A binder for this site on the HEPN domain-containing protein from Bacillota faces a mixed chemical problem. Two phenylalanines and an isoleucine sit on a loop, close to charged side chains and open backbone groups, and covering the greasy part risks taking water away from the polar part. Every structure here, and every gain, loss or tie, is a computational estimate rather than a measurement.

The target sequence is: MEGSIEELSKYRYETSLENIADAKLMFDNGRYKNALNRAYYAIFHAIRAVCALDGFDSSKHSGVISYFNQNYVKSGVFTKELSKIIKYSSESREKADYLDFFIASKEDAEKQIEQAECFVECIGEYLAKEKIL

The starting design, a 93-residue minibinder, is: RIQIDSELREAEDGSFLVSLRTRQGKYYTAESSSLAAIAKHLGLFYLIAVADRAEARGDSPEEIERLQARNADYAARLGPRLLERLERARRAQ

The two are predicted to dock like this:
């Protein structure tokens, strides 16, 4: 049971790293809309990696994000900057998925990949301290 | 009236990608498997270029919004013509 939770956390974190790599590949290929989506999912899976340690999950992205903000950012485990990164990325992903004629900015995609890397790095440091990595 | 710096390419997955480079150096892309949607994006690119020029000369957000509204019909008609031009340029290579 405990090994399963730790394996799940590590798997989700590894998935977040794969999404960072995918975002960079899409960016290098001029596919900035796709890069934004991959950057968001990198952040989201990193959050799920942390939530796995508490046995928490939700079928809604907002439930997962709310749990992380309440239990890990508001508590002071992570800086409020991570909540700002989540909010910005989530808003961009919603626009990219639901607008009929979405236009992507190279400058914004570059910024969001950088923010996602920072986010995932912070999560990785925490998981290393928790002996998951 | 302004000219836009735009390019069209086809990706390996069959999607069409169009790009816009503005006078202030901002770079935008749009993609679709439908050339009709690409024509619509090119019209929207014109409005972005109009806004970029207006912003560079110091126009307020309200002035830019009004300028884009006044150019909306022209941009919509221009989009398909821009697509034809880009398609000809691509075939000539």
């Amino acid at each position: 049971m405990e090994g399963s939770i730790e394996e799940l956390s590590k798997y989700r974190y590894e998935t977040s790293l794969e999404n960072i790599a995918d975002a960079k590949l899409m960016f290098d290929n001029g596919r900035y809309k796709n890069a934004l989506n991959r950057a968001y999912y990198a952040i989201f899976h990193a959050i799920r990696a942390v939530c796995a340690l508490d046995g928490f999950d939700s079928s809604k992205h907002s439930g997962v994000i709310s749990y992380f903000n309440q239990n890990y950012v508001k508590s002071g485990v992570f800086t409020k900057e991570l909540s700002k990164i989540i909010k910005y990325s989530s808003e961009s992903r919603e626009k990219a998925d639901y607008l009929d004629f979405f236009i992507a900015s190279k400058e914004d995609a570059e910024k969001q990949i950088e923010q996602a890397e920072c986010f995932v790095e912070c999560i990785g440091e925490y998981l290393a301290k928790e002996k998951i990595l | 009236r302004i000219q836009i710096d735009s390019e069209l390419r086809e990706a390996e997955d069959g999607s069409f990608l169009v790009s816009l480079r503005t006078r202030q150096g901002k770079y935008y892309t749009a993609e679709s498997s439908s050339l009709a949607a690409i024509a619509k994006h090119l019209g929207l690119f014109y409005l972005i270029a109009v806004a970029d020029r207006a912003e560079a000369r110091g126009d307020s957000p309200e002035e830019i919004e009004r300028l884009q509204a006044r150019n909306a019909d022209y941009a919509a008609r221009l989009g398909p013509r821009l697509l034809e031009r880009l398609e000809r340029a691509r075939r000539a290579q």

The binder's third strand pairs with the target backbone, Tyr27 with target Lys106 and Thr29 with target Ala104, while Tyr28 lies against target Ile103 and Ser105. From the binder's first helix, Lys40 and His41 cover target Phe101, and Leu44, Phe45 and Ile48 gather around target Ile103. Binder Asp13 and Glu31 form salt bridges with target Arg31, and binder Arg9 hydrogen-bonds to the backbone of target Asn29. Each round makes changes to the best binder so far, the template.

In the presence of the first changes, Ala11Ile/Ala30Val, predicted binding is greatly diminished. Ala11, on the first strand, only grazes target Arg31, and Ala30, on the third, only grazes target Phe102 and Ile103. The variant cannot be placed reliably on the target. Beta-branched side chains may be too bulky at one site or both, and the template keeps its alanines.

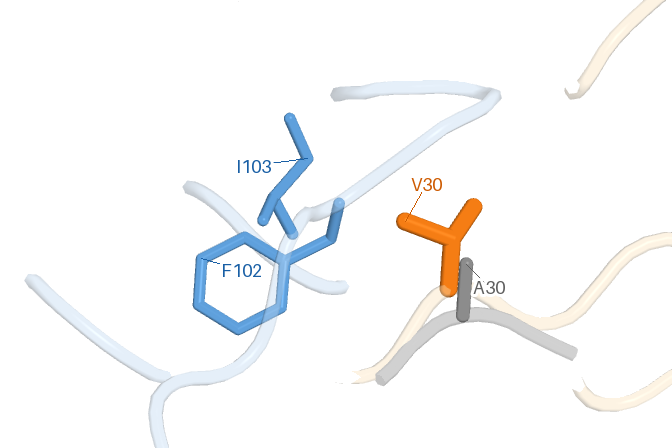
Ala30Val beside target Phe102 and Ile103, with the old side chain in gray, the new one in orange and target residues in blue. Only one of the repeated predictions is pictured each time, with dashes for its possible hydrogen bonds; the text follows the consensus of the predictions, so the two can differ.

With Tyr27Glu/Ile38Val, in round two, modelled binding improves. Tyr27 rested against target Tyr32 and Lys106. Glutamate gives up the Tyr32 packing, keeps the backbone pairing and packing with Lys106, and adds a salt bridge to that lysine. The charge pair is the likelier cause, since position 38 has no lasting target contact either way, but the changes are not separated. Both enter the template.

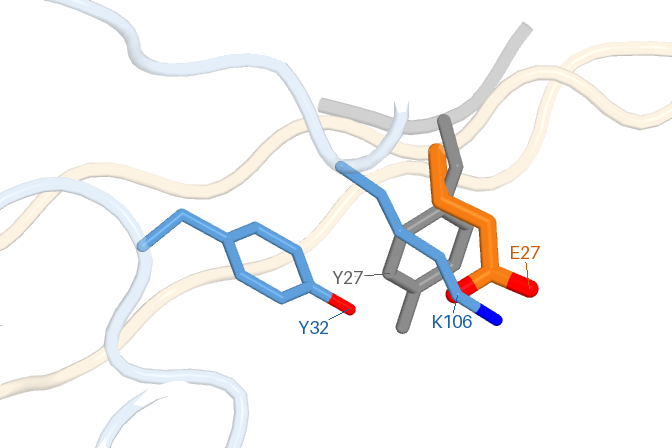
Tyr27Glu with target Tyr32 and Lys106.

So, Glu31Leu/Lys40Arg/Phe45Glu versus the template: the variant is predicted to bind far more weakly, and is dropped. It has no dependable bound arrangement, so only the old contacts guide us. Leucine cannot keep Glu31's salt bridge to target Arg31, arginine alters a side chain lying on target Phe101, and glutamate puts a charge where Phe45 covered target Ile103. Any of these could contribute.

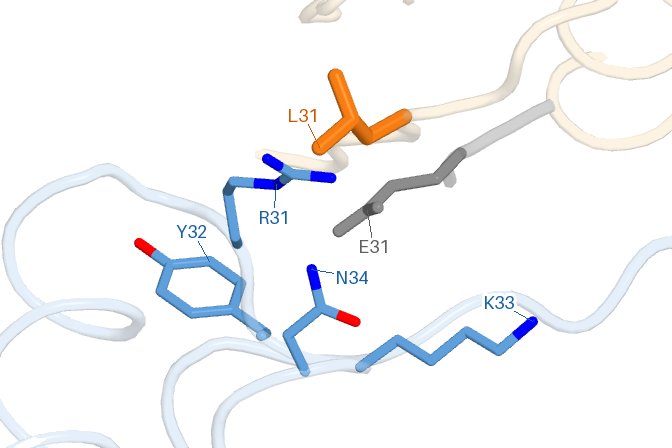
Glu31Leu, overlaid on the template's pose, with target Arg31, Tyr32, Lys33 and Asn34.

With Thr29Ser alone, computed binding appears enhanced. Threonine paired with target Ala104, touched Tyr32 and hydrogen-bonded to the backbone of Gly30. Serine keeps all of this and adds a hydrogen bond to the backbone of target Tyr32. Binder Leu17 also comes to rest on target Arg31, and binder Ala30 on target Ile103. Losing the methyl group probably lets the hydroxyl and its strand settle more snugly. Ser29 is carried forward.

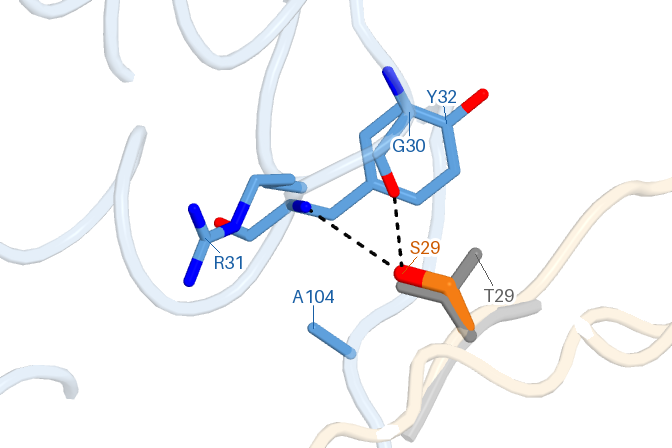
Thr29Ser among target Gly30, Arg31, Tyr32 and Ala104.

As for Ser29Ala/Lys40Tyr, predicted binding suffers badly, and the template stands. Alanine keeps the strand pairing but, lacking a hydroxyl, loses the bonds to the target backbone at Gly30 and Tyr32. Tyr40 lies on target Phe101 as lysine did. Binder His41 gains a hydrogen bond to that residue's backbone, while binder Leu17 and Glu31 stop packing against target Arg31. The missing hydroxyl is a plausible cause, though the tyrosine may share the blame.

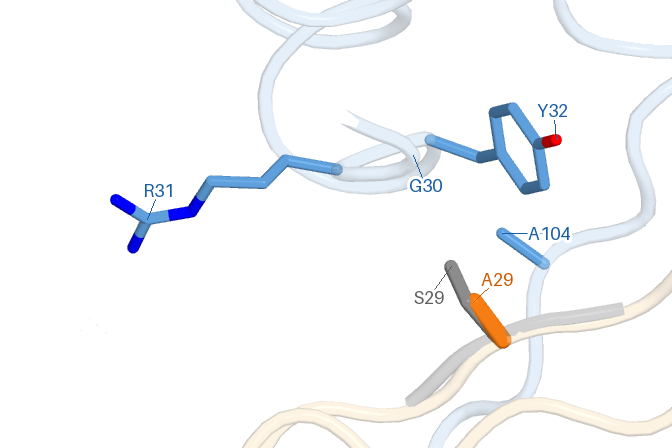
Ser29Ala with target Gly30, Arg31, Tyr32 and Ala104.

Set against the template, Glu27Arg/Ser29Thr/His41Tyr is expected to bind much more weakly, and is not kept. No trustworthy complex emerges. Arginine would face target Lys106 with a like charge, and threonine undoes the gain of round four. His41 lay against target Phe101 and Ile103, but what tyrosine does there cannot be read from this variant.

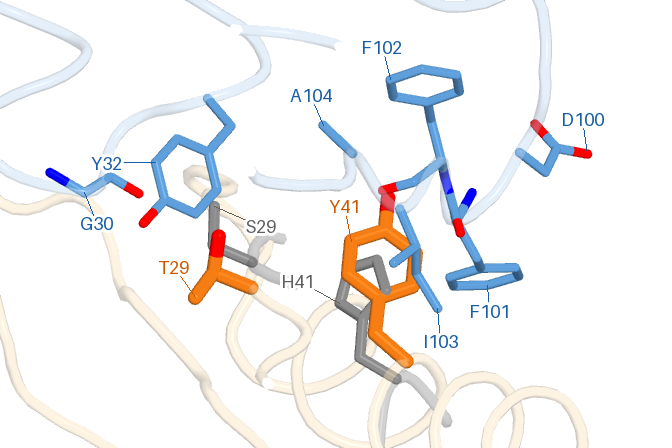
Ser29Thr and His41Tyr, overlaid on the template's pose, with target Gly30, Tyr32 and Asp100 through Ala104.

In the presence of Leu17Tyr, modelled binding falls steeply. Leu17, on the binder's second strand, fits against target Gly30 and Arg31, whereas the tyrosine variant finds no convincing placement. This single change suggests that the space is too tight for a long, rigid ring with a polar tip. Leucine stays.

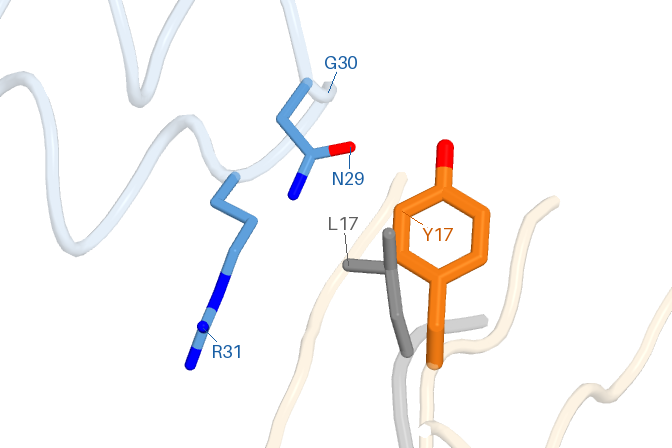
Leu17Tyr, superimposed on the template's pose, near target Asn29, Gly30 and Arg31.

On the matter of Ala30Met/His41Tyr, computed binding suffers heavily, so the pair is set aside. Ala30 packed against target Ile103, yet the longer methionine only brushes that residue and Phe102. Tyr41 keeps histidine's contacts with target Phe101 and Ile103 and adds a hydrogen bond to the Phe102 backbone, while binder Ala37 loses touch with Phe101. Since the tyrosine's own contacts look sound, suspicion falls on bulk at position 30, as it may in round one.

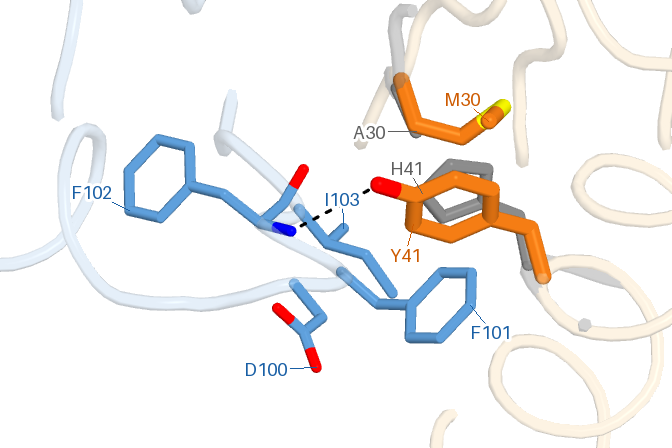
His41Tyr and Ala30Met with target Asp100, Phe101, Phe102 and Ile103.

So, Glu27Asp/Tyr28Thr/Leu44Tyr versus the template: predicted binding is far weaker, and nothing is retained. There is no reliable complex to inspect. Aspartate shortens the reach toward target Lys106, threonine removes the ring that covered target Ile103 and Ser105, and tyrosine may crowd the spot where Leu44 met Ile103. Their shares of the loss are unknown.

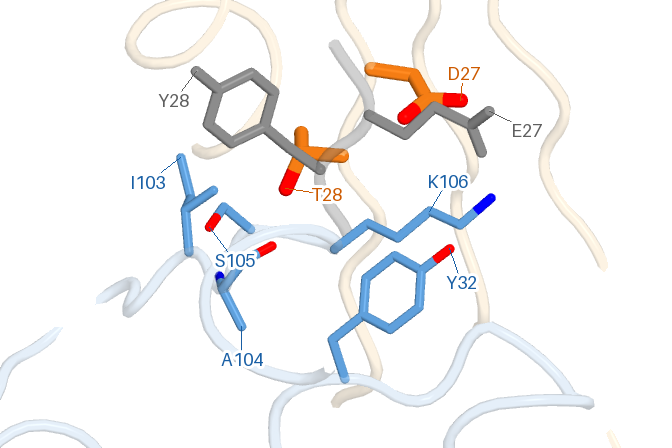
Glu27Asp and Tyr28Thr, laid over the template's pose, with target Tyr32 and Ile103 through Lys106.

With Ala11Leu/Lys26Arg/His41Tyr, in round ten, modelled binding appears enhanced. Leu11 only skims target Arg31, as alanine did, and position 26 makes no persistent contact. Tyr41 extends histidine's packing on target Phe101 and Ile103 to Phe102, and hydrogen-bonds to the Phe102 backbone. That plausibly outweighs the loss of binder Asp13's salt bridge and of the packing by binder Ala30 and Ala37. Tyrosine is never tested alone, however, and its earlier setbacks may reflect the accompanying changes. All three join the template.

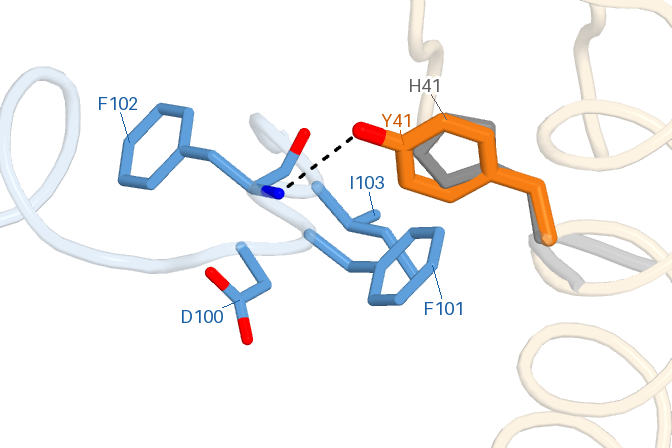
His41Tyr against target Asp100, Phe101, Phe102 and Ile103.

As for Ile48Leu, predicted binding is essentially unaffected. Both isomers rest on target Ile103, so the branching seems to matter little. Binder Arg9 picks up a hydrogen bond to target Asn29 without evident benefit, and the template keeps Ile48.

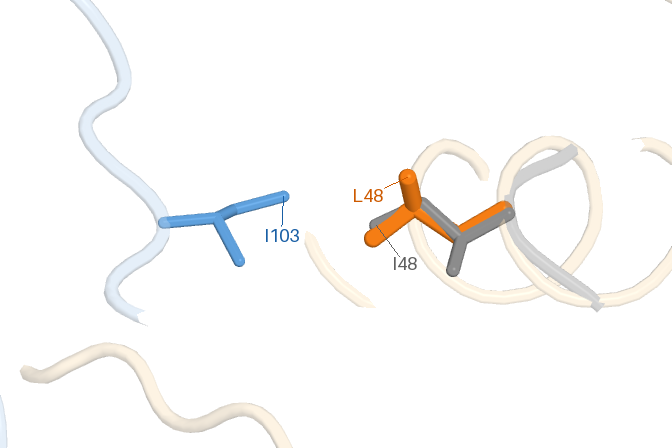
Ile48Leu beside target Ile103.

Compared with the template, Lys40Phe is computed to bind far more weakly, and lysine stays. Either side chain lies on target Phe101, but in the variant binder Glu31 loses a hydrogen bond to target Asn34 and binder Ile48 comes off target Ile103. Pairing two aromatic rings sounds attractive, yet a rigid ring may shift the interface where lysine's flexible methylene chain adapts to it.

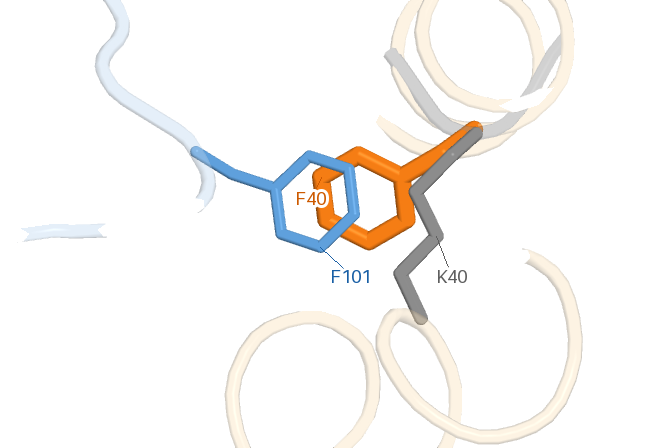
Lys40Phe beside target Phe101.

In the presence of Gln24Arg/Glu27Asp/Ala36Leu, predicted binding is diminished, and the template is unchanged. Positions 24 and 36 have no stable target contact before or after. Asp27 keeps the backbone pairing and packing with target Lys106, but loses the salt bridge and the hydrogen bond to target Tyr32 that Glu27 makes in this template. Binder Arg21 also ends up near the like-charged Lys106. Aspartate is probably a methylene too short.

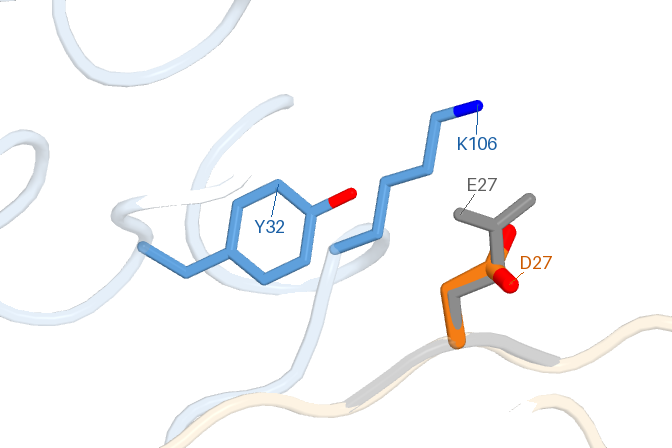
Glu27Asp with target Tyr32 and Lys106.

With Glu27Arg/Ser29Thr/Leu44Lys, modelled binding suffers, and none of the changes is adopted. Arg27 replaces the salt bridge to target Lys106 with neighbouring positive charges, and positions 27 and 29 both lose their hydrogen bonds to target Tyr32. Lys44 still covers target Phe101 and Ile103, as leucine did. Binder Leu17 leaves target Arg31, and binder Glu31 loses its bond to target Asn34. The strand changes offer the clearest explanation, though Lys44 is not cleared.

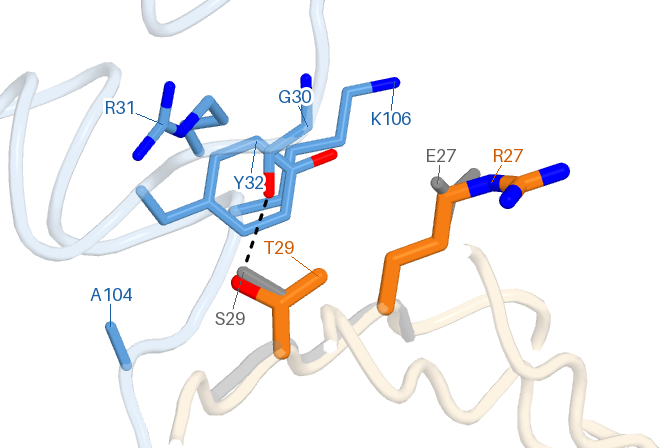
Ser29Thr and Glu27Arg with target Gly30, Arg31, Tyr32, Ala104 and Lys106.

So, Ile48Val versus the template: the two are expected to bind about equally. The shorter valine scarcely reaches target Ile103, where isoleucine made full contact, which suggests that this contact contributes little. Ile48 remains.

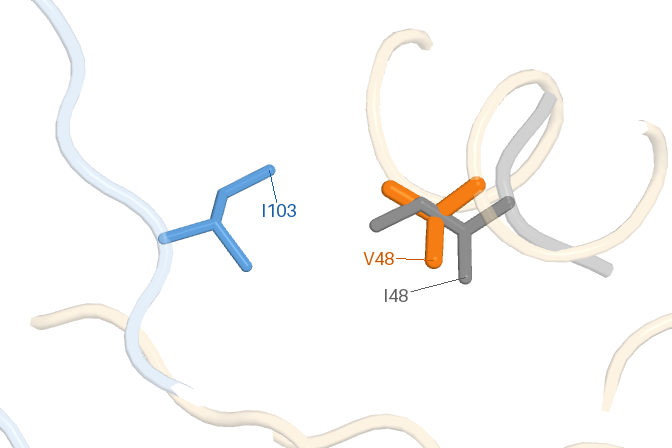
Ile48Val beside target Ile103.

With Lys40Tyr/Glu65Gln/Gln68Leu, computed binding appears diminished, and the variant is passed over. Positions 65 and 68, on the binder's second helix, make no sustained target contact. Tyr40 takes over lysine's packing on target Phe101, and binder Ala37 regains contact there. These contacts do not explain the loss, although it matches the other rounds with a ring at position 40.

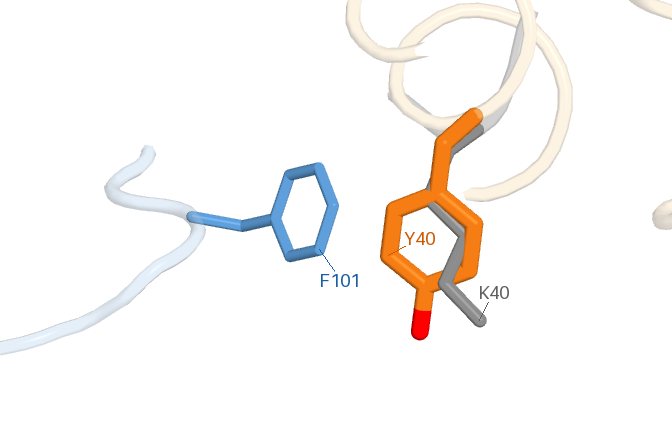
Lys40Tyr beside target Phe101.

The best design overall is the template from round ten, which carries Ala11Leu/Lys26Arg/Tyr27Glu/Thr29Ser/Ile38Val/His41Tyr. It is predicted to bind far better than the start, and its interface is modelled with confidence.

Its sequence is: RIQIDSELRELEDGSFLVSLRTRQGREYSAESSSLAAVAKYLGLFYLIAVADRAEARGDSPEEIERLQARNADYAARLGPRLLERLERARRAQ

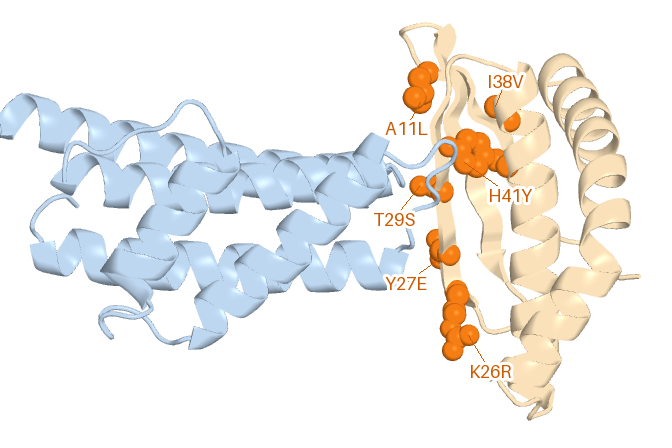
The whole final complex, with the target in pale blue, the binder in pale orange and the side chains that differ from the start as orange spheres.

The predictions favor a binder strand that pairs with the target backbone at Ala104 and Lys106 and carries well-fitted polar side chains. On the binder, that means glutamate at 27, long enough to reach target Lys106 and Tyr32; serine at 29, with a small hydroxyl for the target backbone at Gly30 and Tyr32; and glutamate at 31 for target Arg31 and Asn34. Of these, only serine's advantage is shown in isolation. Nearby, binder Leu17 rests on target Arg31, and binder Arg9 bonds to the backbone of target Asn29.

Over the target's Phe101 to Ile103 patch, the favored binder places Tyr28, Leu44 and Phe45, a flexible Lys40, and a Tyr41 that both packs and hydrogen-bonds, while position 48 accepts isoleucine, leucine or valine. The predictions argue most directly against aromatic rings at binder positions 17 and 40. From combined changes, and so less certainly, they also disfavor a positive or shortened side chain at 27, loss of the hydroxyl at 29, extra bulk at 30 and a negative charge at 45.